How does a binder grip a surface made largely of small or polar side chains and exposed backbone? Water already satisfies such groups, so a partner has to replace it with well-placed contacts. That is the problem at this site on the tellurite resistance protein TerB, and the binder is a nanobody.

Target sequence: MFGMFKKKARKAVAEVKKMENRDAVEATVWGAYAIAYADGTCDAKEIAVLEKTISALPAFSPFAGEVAQMSSNIRARYEASPRSANAQAYRELSDVAGTSDAVDVLCLCLDIADQDGIGEEEEVTLKKIAQSLQLSLDQYL

Starting nanobody: QVQLVESGGALVQPGGSLRLSCAASGFTVRDQAMRWYRQAPGKEREWVAGMTPRSGRTSYEDSVKGRFTISRDDARNTVYLQMNSLKPEDTAVYYCNVFIDREYWGQGTQVTVSS

Predicted structure:
């Protein structure tokens, strides 16, 4: 298990700060779907759980009225083509790199992935997410 | 080989201005998120300002907004931090930062704001 100190710091950031940038919220939703599709597929039950998790994130509360539509749009892209949707996800994440939101986006993606433990496929996806955000994943695990 | 070399740190009076430079080699600054951090004595290193790849949108820590400006000269492969209205609490070592395959830091440049 990666260090408890890093995990605690990640959770404290997610619990304290509400996101004020719509693009950062949307980038996090793209990351969440990339994680859910880490092994190539995601069934309807898993998607329903993911969308409930996303809608309940306190960090997203300033955009609560938009999050359902973001999820619906991104879900439709993943249903059409996971490979194409993943490419879009990493582009959307890269547009947040270097901003004040980048660390929060990464930490929220880690929190979402960590609900059931981070498996090998999720770790590969998280490395791609961190690379797109141009952050060191190891510092936040 | 990736290298970042900061320069321009000095002793200045409160209210003064400085411009820091970060000369980069081994990569193209336009293609990466470029960041400034600072570390005051006895404190952890903190993010100060950043710039997105390509489009160059800028973002700032709240305490420096309106006083500091990050900018980029693609032809010189150099990133700047213009610091205006300096305060004693801005006293720190300032570091340039990029993540490519791993995190890279410069050696830092000392900024001291004191009467």
């Amino acid at each position: 298990m990666f260090g408890m100190f890093k995990k605690k710091a990640r959770k404290a950031v997610a619990e304290v700060k509400k996101m004020e940038n719509r693009d950062a919220v949307e980038a996090t939703v793209w990351g969440a779907y990339a994680i859910a599709y880490a092994d190539g597929t995601c069934d309807a039950k898993e998607i329903a759980v993911l969308e409930k998790t996303i809608s309940a994130l306190p960090a997203f509360s300033p955009f609560a009225g938009e999050v359902a539509q973001m999820s619906s749009n991104i879900r439709a892209r993943y249903e059409a083509s996971p490979r194409s949707a993943n490419a879009q996800a990493y582009r959307e994440l890269s547009d947040v790199a270097g901003t004040s939101d980048a660390v929060d986006v990464l930490c929220l993606c880690l929190d979402i992935a960590d609900q059931d433990g981070i498996g090998e496929e999720e770790e590969v996806t998280l490395k791609k997410i961190a690379q797109s955000l141009q952050l060191s994943l190891d510092q936040y695990l | 080989q990736v290298q970042l070399v900061e320069s321009g740190g000095a002793l200045v009076q409160p209210g003064g201005s400085l411009r820091l430079s970060c000369a980069a080699s081994g990569f193209t600054v336009r293609d990466q998120a470029m960041r400034w951090y600072r570390q005051a004595p006895g404190k952890e290193r903190e993010w100060v300002a950043g710039m997105t790849p390509r489009s160059g949108r800028t973002s700032y820590e709240d305490s420096v907004k309106g006083r500091f400006t990050i900018s980029r000269d693609d032809a010189r492969n150099t990133v700047y931090l213009q610091m205006n209205s300096l305060k004693p609490e801005d006293t720190a070592v300032y570091y340039c930062n990029v993540f490519i395959d791993r995190e890279y830091w410069g050696q830092g440049t000392q900024v001291t704001v004191s009467s």

All structures here are computer models, and all outcomes are predicted from them, not measured. Residues are numbered sequentially along each chain, without an antibody numbering scheme.

## Round 1: positions 31, 33 and 99

In the binder, D31 grazes target Q134, A33 rests on A97 and Q134 with a backbone hydrogen bond to the latter, and F99 lies against Q134, L135 and S136. Is D31→G + A33→P + F99→N an upgrade over the start?

No, it is predicted to be a large downgrade, with no reliable placement on the target. Proline removes a backbone NH and asparagine gives up an aromatic surface, so either could be responsible.

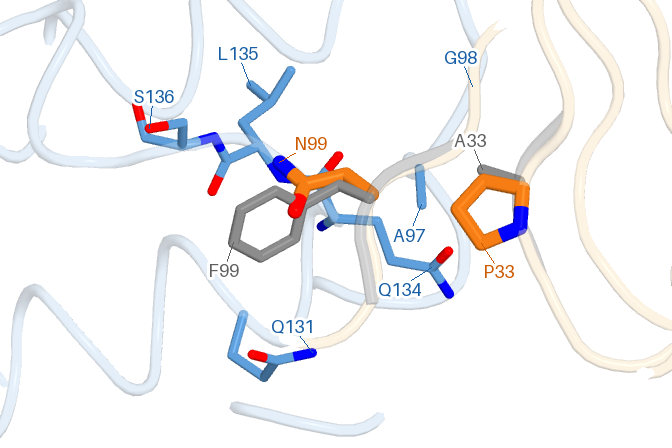
F99→N and A33→P overlaid on the earlier pose near target A97 and Q134, with old side chains gray, new ones orange and target residues blue. Only one of the repeated predictions is pictured each time, with dashes for its possible hydrogen bonds; the text counts only contacts that most of the models share.

## Round 2: positions 32, 53 and 99

Binder Q32 brushes target Q134, P53 sits against A97, and F99 covers Q134 through S136. What does Q32→N + P53→S + F99→Y do to the strength of the complex?

It weakens it greatly in the prediction, leaving the binding geometry uncertain. Added hydroxyls at two packing positions may be costly, but the mutations are not separated.

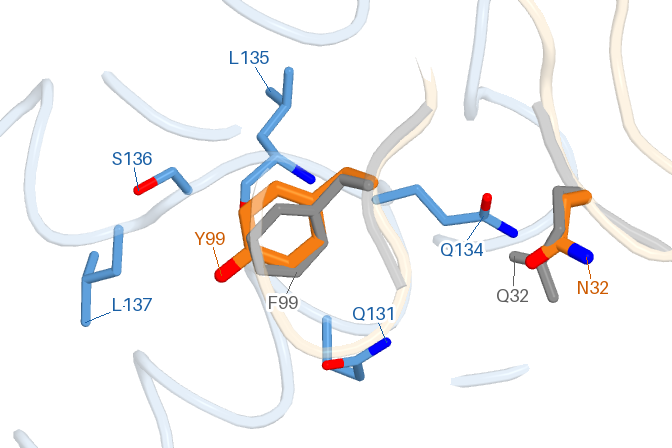
F99→Y and Q32→N overlaid on the earlier pose near target Q134, L135 and S136.

## Round 3: positions 50, 52 and 100

In CDR2, G50 skims target G98, and T52 skims D95, A97 and T99. In CDR3, the I100 backbone hydrogen-bonds to target Q131. Does G50→S + T52→L + I100→M reduce affinity?

Yes, predicted affinity falls sharply, and no convincing complex emerges. Larger side chains at 50 and 52 may crowd the target loop.

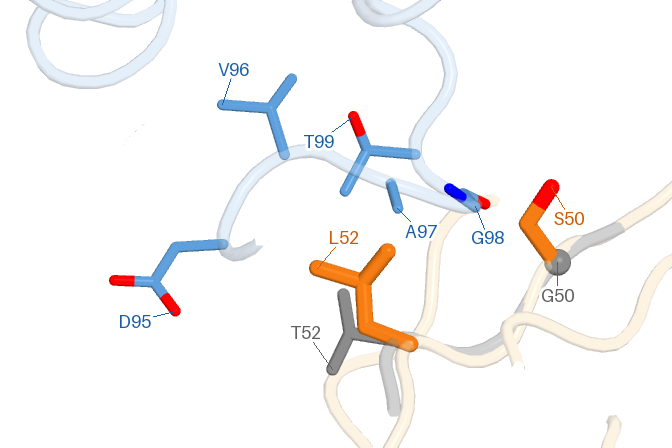
T52→L and G50→S overlaid on the earlier pose beside target D95 through T99.

## Round 4: position 51

M51 in CDR2 makes only glancing contact with target A97 and G98. Is M51→S predicted to improve on the running best, still the starting design?

Yes, and it becomes the running best. Serine touches those residues just as lightly, but binder R54 gains a hydrogen bond to target S94. A smaller residue perhaps lets CDR2 settle differently.

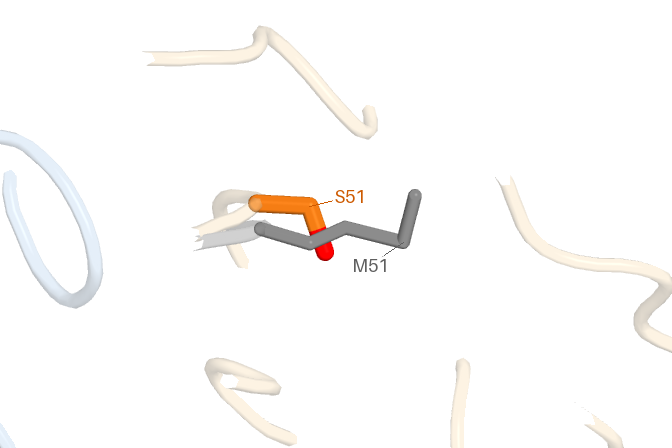
M51→S, with no target residue near enough to be drawn.

## Round 5: positions 32, 101 and 103

Binder Q32 now leans on and hydrogen-bonds to target Q134, while binder D101 and E103 have no lasting contacts. Does Q32→S + D101→N + E103→D disrupt association?

No, modelled association is promoted, and all three mutations carry forward. S32 only grazes Q134 and N101 makes no steady contact, but D103 hydrogen-bonds to target Q139. The shorter acid may hold that bond better, though no single mutation can take the credit.

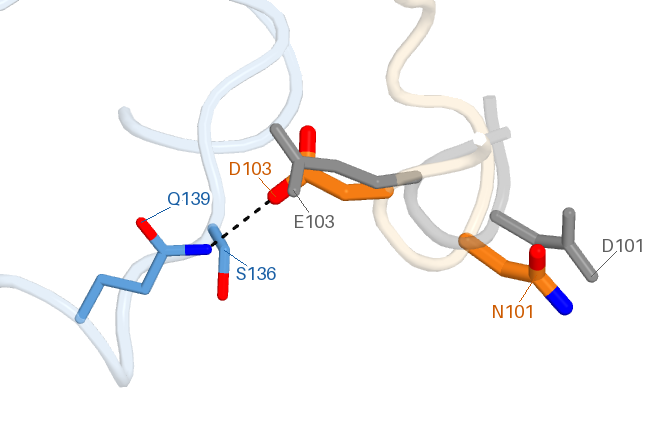
E103→D and D101→N near target S136 and Q139.

## Round 6: position 59

S59 in CDR2 nestles against target T99 and hydrogen-bonds to both the backbone and side chain of S100. What is the expected outcome of S59→H?

Binding is probably much diminished, and the model finds no dependable arrangement. An imidazole ring is likely too bulky to reproduce these close hydrogen bonds.

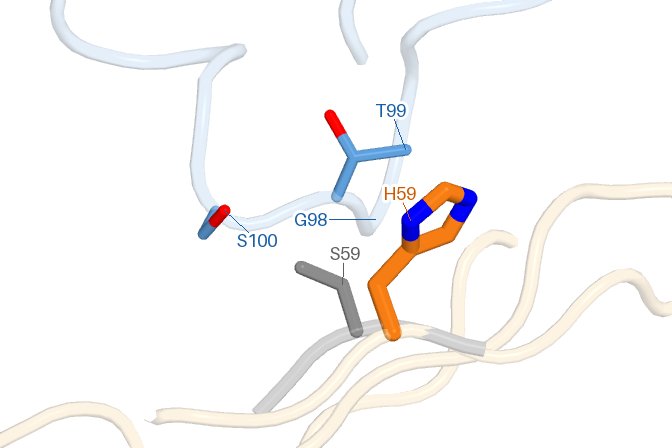
S59→H beside target G98, T99 and S100.

## Round 7: position 32

S32 in CDR1 lightly touches target Q134. Is S32→L an upgrade over the running best?

No, it is a predicted sideways move, so serine stays. Leucine presses on Q134 and binder F99 gains a backbone hydrogen bond to it, but binder A33 loses its packing there. The gains and loss appear to cancel.

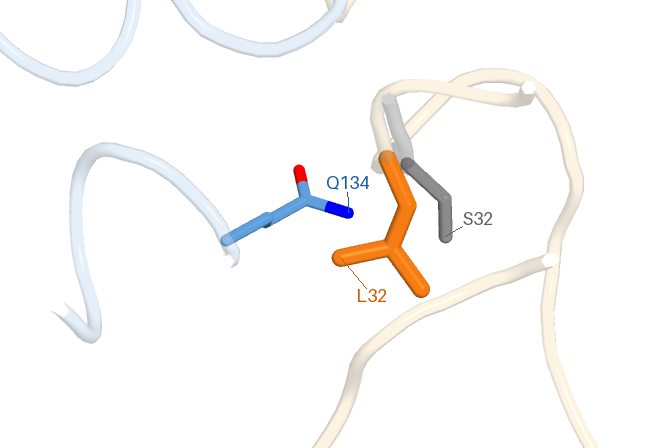
S32→L beside target Q134.

## Round 8: position 103

D103 in CDR3 hydrogen-bonds to target Q139. What does D103→N do to the strength of the complex?

Nothing notable is predicted, and aspartate stays. Asparagine merely brushes target S136 and Q139, suggesting that neither the bond nor the charge matters much.

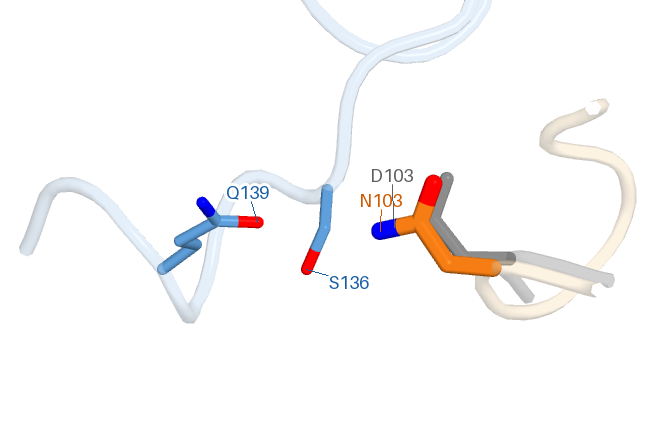
D103→N near target S136 and Q139.

## Round 9: positions 32 and 54

Binder S32 grazes target Q134, while R54 hydrogen-bonds to target S94 and forms a salt bridge with D95. Does S32→R + R54→G reduce affinity?

Yes, computed affinity drops steeply, with no trustworthy pose. Glycine cannot replace the R54 side-chain contacts, and arginine at 32 may add its own cost.

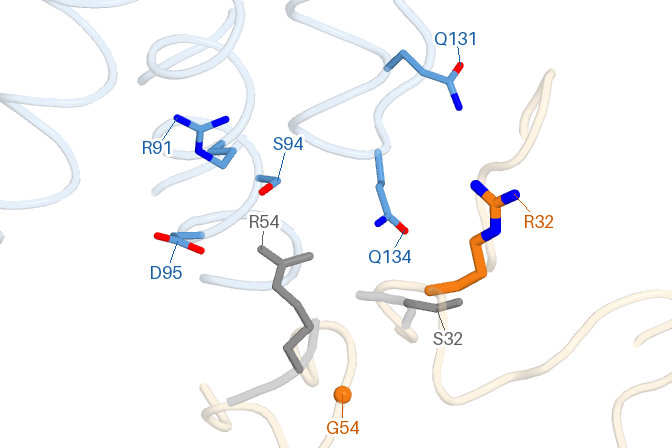
R54→G and S32→R with target S94, D95 and Q134.

## Round 10: position 32

Now only binder S32, at the edge of target Q134, changes. Is S32→R predicted to improve on the running best?

No, it is a step backward, though smaller than with R54→G added. R32 gains no firmer hold on Q134, and binder R54 loses its salt bridge to target D95. The contacts do not explain this indirect effect.

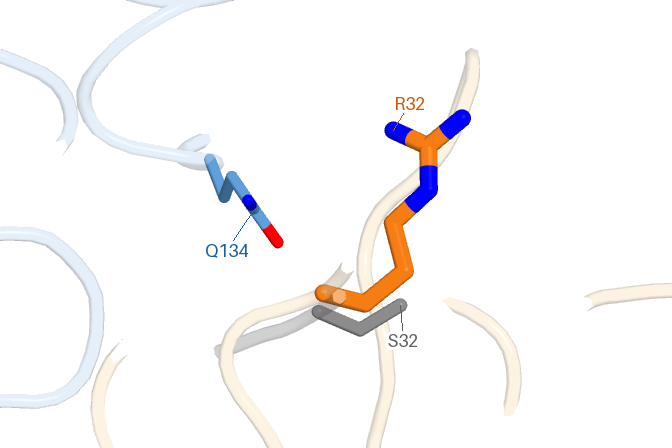
S32→R beside target Q134.

## Round 11: positions 51, 54 and 100

Binder S51 skims target A97 and G98, R54 engages S94 and D95, and the I100 backbone bonds to Q131. Does S51→M + R54→G + I100→V disrupt association?

Yes, predicted association suffers. M51 remains peripheral, G54 has no steady contact, and V100 only grazes Q131. Lost polar contacts are a plausible cause, as is undoing round 4.

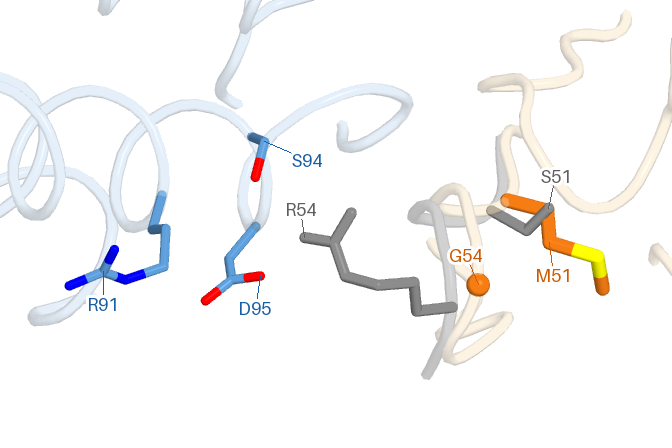
R54→G and S51→M with target R91, S94 and D95.

## Round 12: position 53

P53 in CDR2 rests on target A97. What is the expected outcome of P53→M?

Binding is probably far weaker, and the binder cannot be placed with confidence. Proline likely supplies both a compact contact and a restrained backbone, which long, flexible methionine cannot.

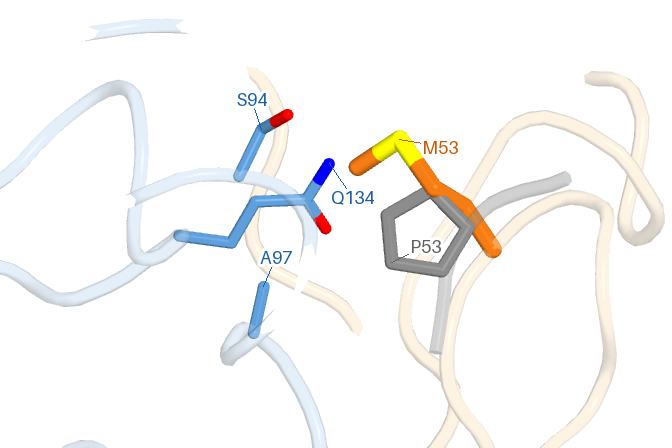
P53→M near target S94, A97 and Q134.

## Round 13: positions 32, 53 and 54

Binder S32 brushes target Q134, P53 meets A97, and R54 holds S94 and D95. Is S32→H + P53→G + R54→G an upgrade?

No, it is a severe predicted downgrade, without a credible pose. Adjacent glycines remove contacting side chains and probably loosen CDR2. The histidine's share is unknown.

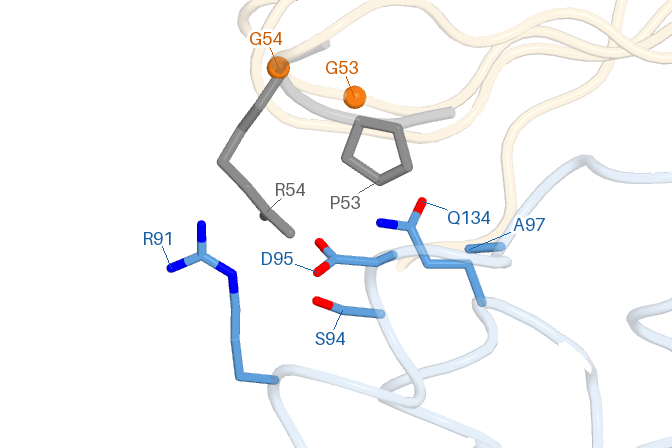
R54→G and P53→G overlaid on the earlier pose near target S94, D95 and A97.

## Round 14: positions 51 and 59

Binder S51 skims target A97 and G98, while S59 sits on T99 and hydrogen-bonds to S100. What does S51→T + S59→D do to the strength of the complex?

It strengthens the modelled complex, and the pair joins the running best. T51 still makes little contact. D59 keeps serine's interactions and adds packing against S100, despite lying near the like charge of target D101. A compact hydrogen-bond acceptor may suit this spot, although threonine could also contribute.

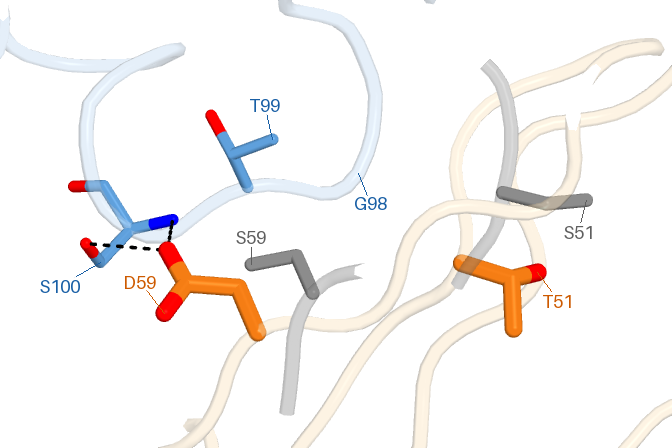
S59→D and S51→T with target G98, T99 and S100.

## Round 15: position 99

F99 in CDR3 lies across target Q134, L135 and S136. Does F99→E reduce affinity?

Yes, predicted affinity decreases greatly. E99 still meets L135 and S136, binder E99 and D103 form salt bridges with target K8, and binder E99 and N101 gain hydrogen bonds with S136. However, position 99 no longer covers Q134, and hydrogen bonds vanish from binder R35 to target L133, R54 to S94, and I100 to Q131. The new polar contacts apparently cannot repay these losses and the cost of stripping water from a charge.

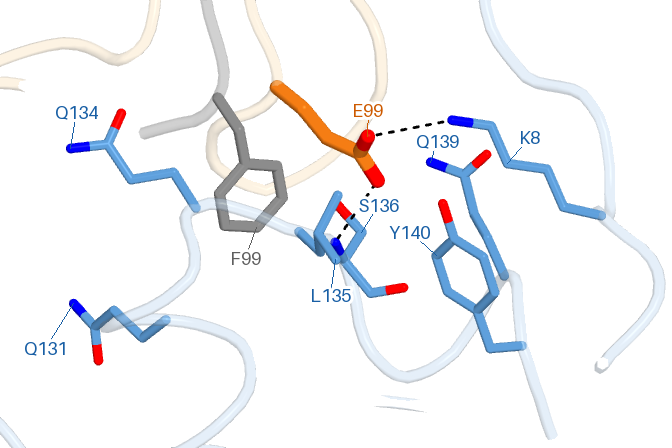
F99→E with target K8, Q134, L135 and S136.

## What this target wants

The best design comes from round 14 and is predicted to bind far better than the start, with a confidently modelled interface. It carries Q32→S + M51→T + S59→D + D101→N + E103→D.

Final nanobody: QVQLVESGGALVQPGGSLRLSCAASGFTVRDSAMRWYRQAPGKEREWVAGTTPRSGRTDYEDSVKGRFTISRDDARNTVYLQMNSLKPEDTAVYYCNVFINRDYWGQGTQVTVSS

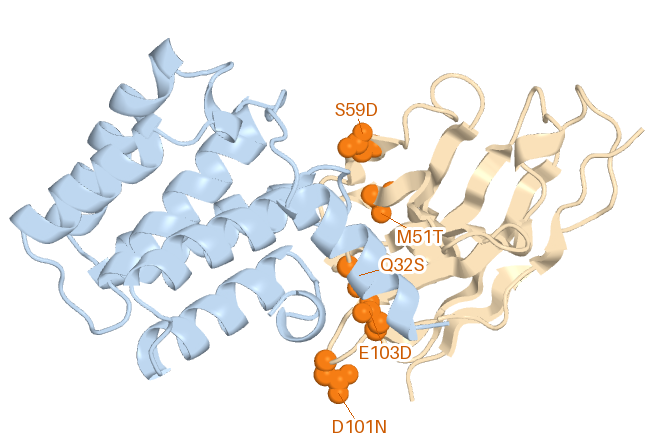
The final complex, with the target pale blue, the binder pale orange and side chains that differ from the start as orange spheres.

The predictions favor a binder that holds two stretches of TerB. Along target S94 to S100, they favor compact, rigid proline at binder position 53, arginine at 54 to reach S94 and D95, and a small hydrogen-bonding residue at 59. Serine or threonine at 51 appears to help indirectly. Binder W47 and R57 also contact this stretch, but are never varied.

Along target Q131 to S136, the predictions favor phenylalanine at binder position 99, accompanied by A33 packing and backbone-involving hydrogen bonds from D31, A33, R35 and I100. Binder position 32 accepts serine or leucine, and 103 accepts aspartate or asparagine.

The clearest things to avoid are methionine at 53, histidine at 59, glutamate at 99 and arginine at 32. Every combination with glycine at 54 also fares worse. In these models, preserving the existing fit counts for more than adding salt bridges.